Researcher: The target is a putative pterin-4-alpha-carbinolamine dehydratase from Pseudomonadota.

Target sequence: MIVDGLNIENEIPLWVLEGKTIQREFVFKNFKQAFEFMTLCAGYAEEIDHHPDWSNSWNKVSVSLSTHSAGALTKLDIQLAKAMDAFASQVSPN

Starting nanobody, numbered sequentially along the chain: QVQLQESGGGLVQPGGSLRLSCAASGFTFSPALMNWVRQAPGEGREWVSSILLITGRTYYADSVKGRFTIARDNVKNTLYLLMDSLKSDDTAVYYCARFYSRNLLEEDDFVSWGQGTQVTVSS

Structure prediction before any mutation:
Amino acid sequence: MIVDGLNIENEIPLWVLEGKTIQREFVFKNFKQAFEFMTLCAGYAEEIDHHPDWSNSWNKVSVSLSTHSAGALTKLDIQLAKAMDAFASQVSPN
Amino acid sequence: QVQLQESGGGLVQPGGSLRLSCAASGFTFSPALMNWVRQAPGEGREWVSSILLITGRTYYADSVKGRFTIARDNVKNTLYLLMDSLKSDDTAVYYCARFYSRNLLEEDDFVSWGQGTQVTVSS
């Protein structure tokens, strides 16, 4: 699927497309790592003014991204997903 | 607008020490991931160290462990790299980077870079 010139399957292969949303569950070693991940994500989300629909339960963070104003996925959803993938990798490299 | 300005580079003899600084502005500092990345002449970029600013958790490349220390001052919005026991192999331009991750397949738009500061280790 191409969103604003980006191939989702190439850019964010670990995310699952479901309707007009992309979704991923992140699993960390413990709550501290999950919270560090969410803190990094929150900082970037505020910067680009695009926020996830997400929840946290202990070491798990469930994320759903969409662009409500567009009624579809946009480049902002892909950019945030890529940043989240990078932040998760940094927080828990192993 | 994100601004990152490095300073503190220079010429130093082997075994010497330097402290690099990176003054940051244009973003909320404390939730950021900050990095030092270096590039020697004719080589690709080499990740050196990272710090999660909110918790202070640090990461180091094997090549610099025990010699370099990453630090921050969240009041002054400043990142530091304290370099001890410098070697000729440490000669490079050192960049401060926000949100850099060594695991990225490609450089992405969410990474911000400074202009770099030259460190030269020569006898």

Modeller: All the structures and binding effects here come from computation, not measurement.

Researcher: The first trial is R57K, in the binder's CDR2. The arginine forms a salt bridge with target E36 and a hydrogen bond to the backbone of target V91. What does lysine do?

Modeller: Predicted binding is reduced, so the starting design remains the running best. The variant has no reliable pose to inspect. Lysine keeps the charge, but its single amino group probably cannot serve both partners as arginine's broad guanidinium group does.

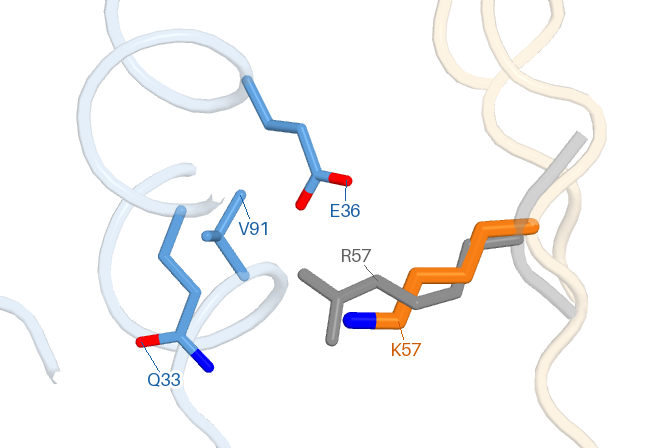
Binder swap R57K near target Q33, E36 and V91, with the old side chain in gray, the new one in orange and target residues in blue. Here and below, any dashes link polar atoms that lie close in one sampled model; a bond that most other predictions lack is treated as absent in the text.

Researcher: What about A32I in CDR1, where the alanine just grazes target L40?

Modeller: Computed binding goes down sharply, and A32 stays. The complex cannot be placed with confidence, but a plausible reading is that a bulky, branched side chain does not fit where a methyl group sat.

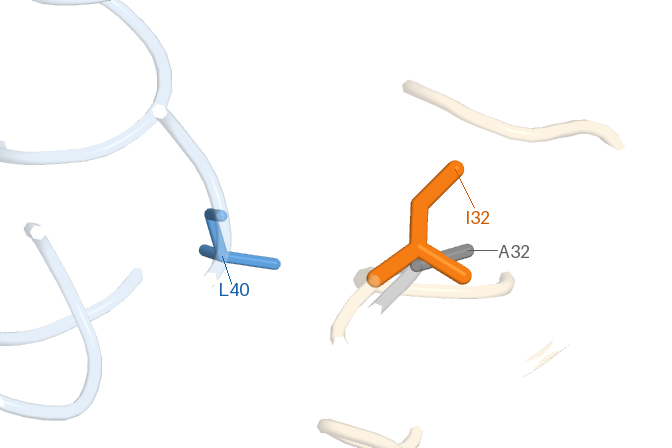
A32I beside target L40, with the variant laid onto the earlier design's pose.

Researcher: Binder Y59, in CDR2, hydrogen-bonds to the backbone of target Q90. How does Y59V fare?

Modeller: It is predicted to bind far more weakly and is dropped. No dependable structure emerges. Valine has no hydroxyl and is much shorter, so it probably cannot reach Q90 as the aromatic side chain does.

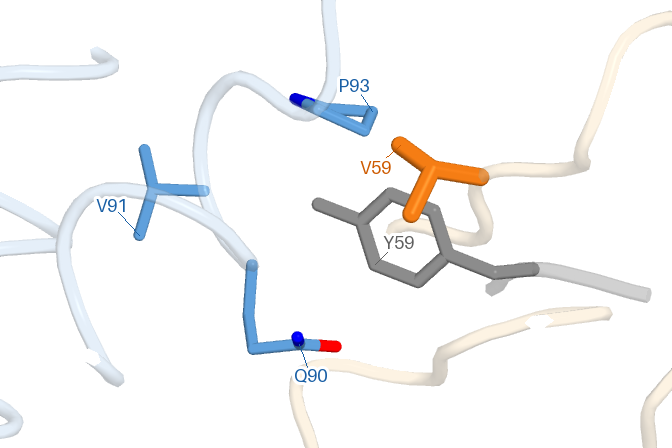
Y59V with target Q90, V91 and P93.

Researcher: In CDR3, L104 makes only marginal contact with target A86. What follows from L104D?

Modeller: The swap is expected to reduce affinity greatly, so leucine is kept. The pose is uncertain, and that faint contact hardly explains so large a loss. Stripping water from a carboxylate beside a nonpolar patch may be the cost.

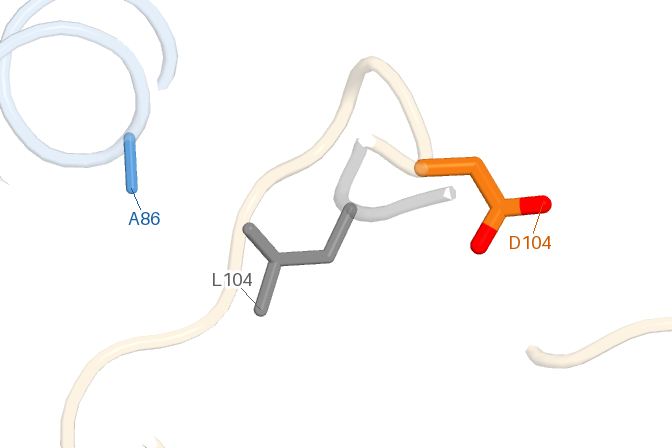
L104D next to target A86.

Researcher: And L52I in CDR2? The leucine rests against target E36 and L40.

Modeller: Predicted binding is improved, making this the running best. I52 touches E36 but no longer L40. Elsewhere, binder L104 settles onto target A86, while binder F110 leaves target K82. Branching closer to the backbone may adjust how the binder sits, though the contacts give no clear explanation.

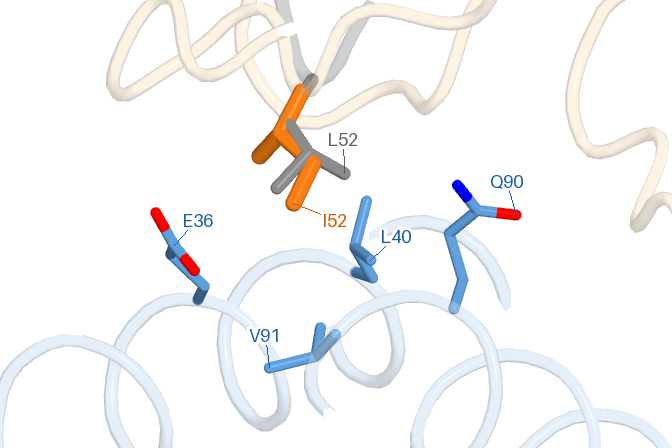
L52I among target E36, L40, Q90 and V91.

Researcher: The next trial pairs P31N in CDR1 with Y59W in CDR2. In the running best, P31 lies against target T39, and Y59 bonds to the backbone of target Q90.

Modeller: Computed binding goes up, and both swaps are carried forward. N31 still touches T39, while W59 lies against Q90 without the hydrogen bond. Binder I52 gains target L40, though binder N103 loses its bond to target S89 and binder F110 leaves target A86. The broad indole ring may suit the surface at Q90, but neither swap can be credited alone.

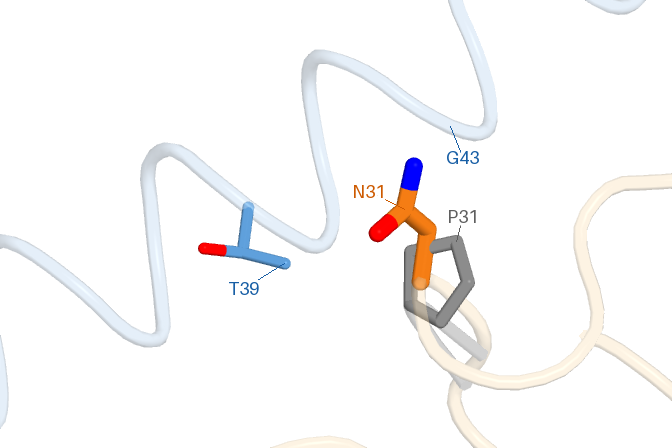
P31N with target T39 and G43.

Researcher: F99 in CDR3 sits against target G43, Y44 and F87. What does F99Y change?

Modeller: Predicted binding is essentially unchanged, so F99 stays. Y99 keeps Y44 and F87 but loses G43, and binder F110 picks up target F87. The added hydroxyl finds no hydrogen-bond partner on the target, which may be why it offers nothing.

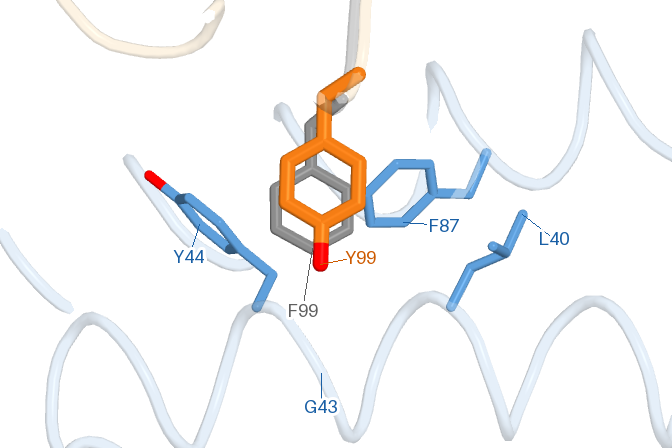
F99Y amid target L40, G43, Y44 and F87.

Researcher: Back in CDR2, how about W59L, replacing the ring that covers target Q90?

Modeller: That variant is predicted to bind more weakly, and tryptophan is retained. The pose shifts, with L59 meeting target P93. Binder I52 trades target L40 for V91, and binder L104 leaves target A86. The backbone of binder Y100 now bonds to Q90, and binder D108 forms a salt bridge with target K82, apparently without compensating. Taken with valine, this suggests that position 59 needs a large ring rather than just any nonpolar group.

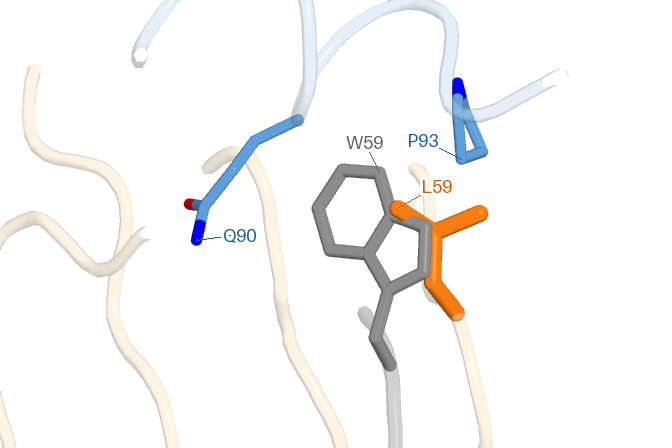
W59L beside target Q90 and P93.

Researcher: Now R57K comes together with N103D in CDR3. R57 holds target E36 and the V91 backbone, while N103 only brushes target S89 and Q90.

Modeller: Predicted binding is greatly reduced, and neither swap is kept. D103 hydrogen-bonds to S89, but K57 merely touches E36, with both polar links gone. Binder T55 loses its bond to E36 and its contact with target K32, and binder N31 leaves target T39. Since R57K alone was unfavorable earlier, disruption around E36 is a likely contributor, while the share of N103D is unknown.

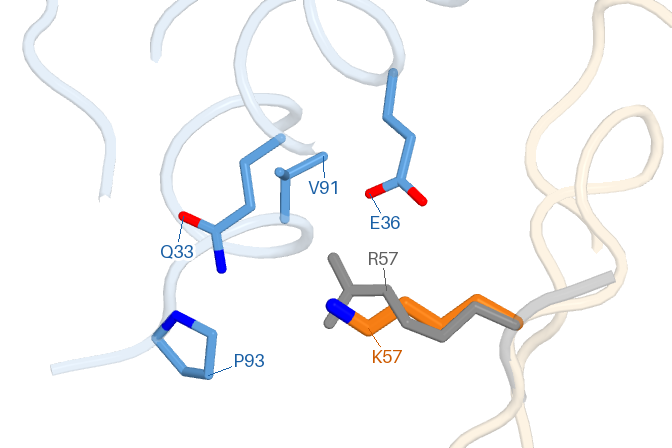
R57K with target Q33, E36, V91 and P93.

Researcher: T55 in CDR2 touches target K32 and E36 and hydrogen-bonds to the latter. What happens with T55G?

Modeller: Computed binding falls steeply, so threonine remains. G55 has no lasting contact with the target, and binder N31 loses target T39, although binder N103 regains its bond to target S89. Removing the hydroxyl that partners E36 probably matters, and glycine may also loosen the loop.

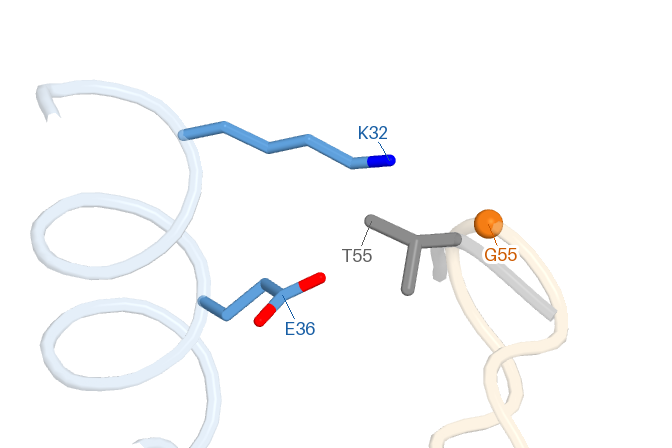
T55G near target K32 and E36.

Researcher: What of S50D, at the start of CDR2? The serine scarcely reaches target Q90.

Modeller: Expected affinity stays about level, and the running best stands. D50 does form a hydrogen bond to Q90, but the cost of partly burying a charge may cancel its benefit.

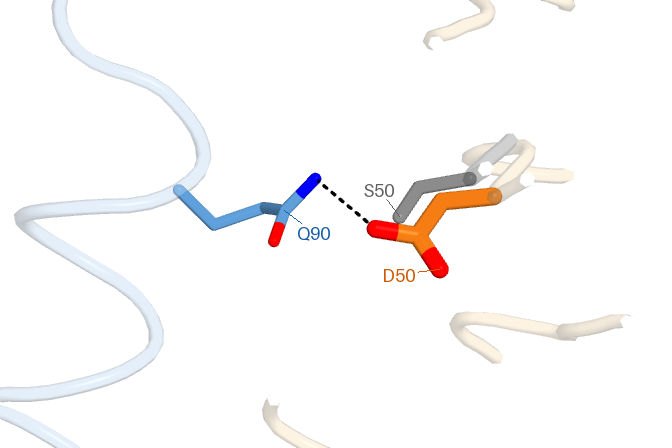
S50D beside target Q90.

Researcher: R102 in CDR3 also only skims target Q90. How does R102S compare?

Modeller: Computed binding hardly moves, and the swap is not adopted. S102 makes no consistent target contact. Shedding a long, charged side chain with so little effect suggests that it contributes little to the interface.

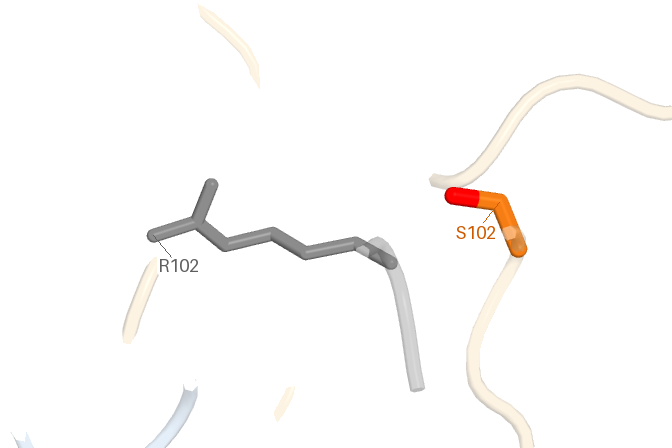
R102S, with the old binder laid onto the new pose and no target residue close enough to draw.

Researcher: F99I takes away the CDR3 ring that meets target G43, Y44 and F87. What is the result?

Modeller: Predicted binding is about the same, and F99 is kept. Yet I99 has no persistent contact with the target, so the contacts do not explain the outcome. With tyrosine and isoleucine both tolerated, this position seems to matter less than its location suggests.

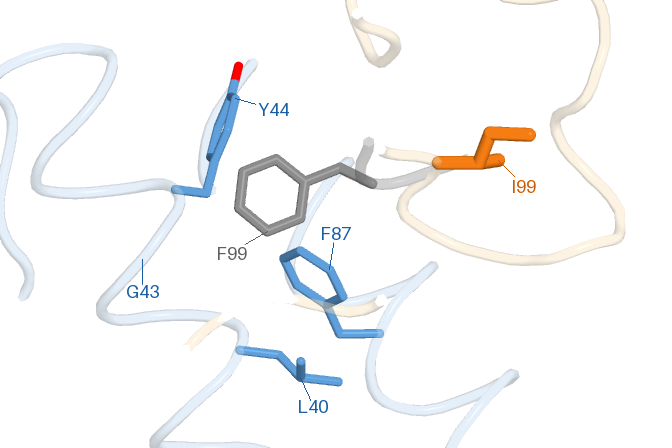
F99I with target L40, G43, Y44 and F87.

Researcher: Nearby in CDR3, S101 touches target A86 and hydrogen-bonds to its backbone. What does S101V do?

Modeller: It is expected to enhance affinity and joins the running best. V101 gives up the hydrogen bond but nestles against both A86 and target F87, while binder R57 adds close contact with target V91. This stretch of helix is nonpolar, so covering it with methyl groups is probably worth more than a bond that water could equally supply.

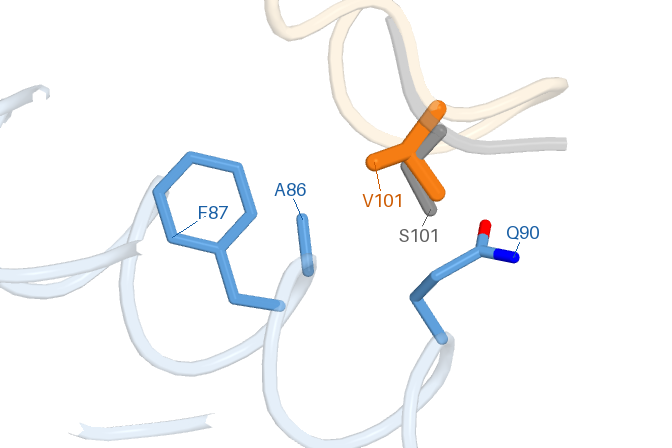
S101V against target A86, F87 and Q90.

Researcher: Consider S50N with W59Y, both in CDR2. S50 is at the edge of contact with target Q90, and W59 lies against that same residue.

Modeller: The pair is predicted to bind more weakly and is set aside. N50 bonds to Q90 and binder V101 gains contact with it, but Y59 only grazes target Q90 and V91. Binder I52, R57 and L105 lose their packing against target L40, V91 and A86 respectively, and binder E106 comes near the like charge of target E11. Losing the larger ring may be responsible, though S50N could contribute.

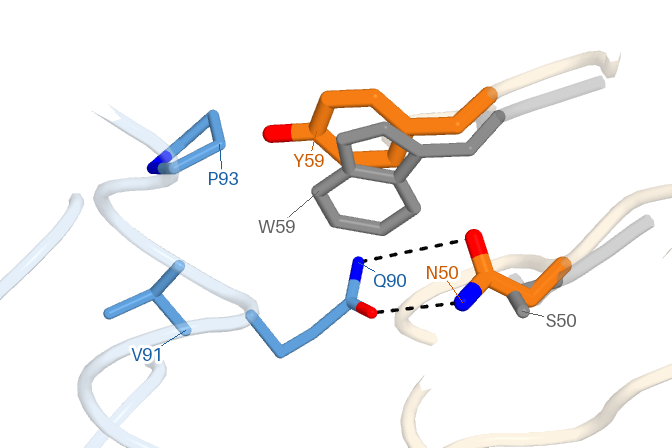
W59Y and S50N near target Q90, V91 and P93.

Researcher: I52 in CDR2 leans on target E36 and L40. How does I52P turn out?

Modeller: Computed binding drops a long way, so isoleucine stays. There is no trustworthy pose. Proline restricts the backbone and removes an amide hydrogen, so it may distort the strand leading to binder T55 and R57.

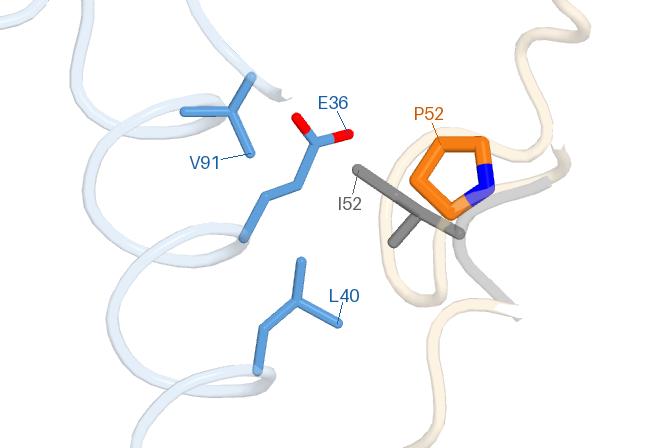
I52P with target E36, L40 and V91, the variant laid onto the earlier design's pose.

Researcher: What about L33R in CDR1 with T55H in CDR2? L33 contacts target L40, F87 and Q90, while T55 touches target K32 and bonds to target E36.

Modeller: Together they are expected to reduce affinity severely, and neither is retained. The binder's placement is too uncertain to read contacts from. Arginine may push a charge into a largely nonpolar patch, and histidine may be too large to reproduce threonine's bond, but their effects cannot be separated.

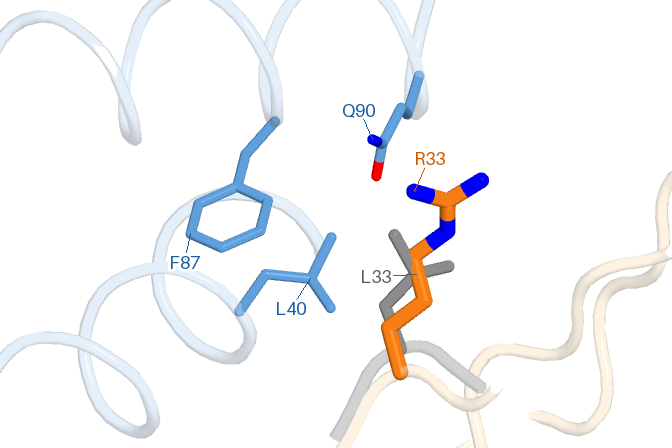
L33R among target L40, F87 and Q90.

Researcher: Which design ranks highest overall?

Modeller: The one carrying P31N, L52I, Y59W and S101V. It is predicted to bind far more tightly than the start, and its interface is modelled with confidence.

Its sequence is: QVQLQESGGGLVQPGGSLRLSCAASGFTFSNALMNWVRQAPGEGREWVSSIILITGRTWYADSVKGRFTIARDNVKNTLYLLMDSLKSDDTAVYYCARFYVRNLLEEDDFVSWGQGTQVTVSS

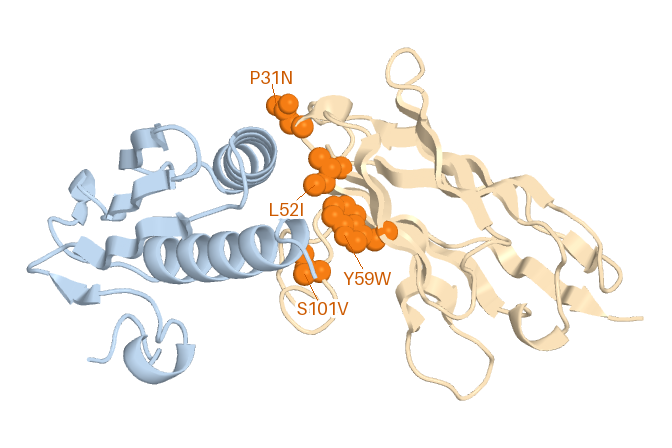
The whole final complex, with the target in pale blue, the binder in pale orange and side chains that differ from the start as orange spheres.

Researcher: So what does this target want from a binder?

Modeller: The predictions favor nonpolar cover for its helices, combined with well-placed polar partners. Target E36 is best served by arginine at binder position 57 and a small hydrogen-bonding threonine at 55. Target L40, A86 and F87 suit aliphatic side chains, supplied by binder L33, I52, V101, L104 and L105. Target Q90 favors a large aromatic ring at binder position 59, tryptophan in the best design. Binder R98 also pairs with target E47, and binder D108 and F110 meet target Y44, though no swap tests them.

Binder positions 50, 99 and 102 tolerate the single swaps tried, without predicted gain. The predictions argue against bulk at 32, proline at 52, glycine at 55, lysine at 57, smaller aliphatic residues at 59 and a negative charge at 104. Away from E36, they tend to favor snug nonpolar contact over an extra hydrogen bond.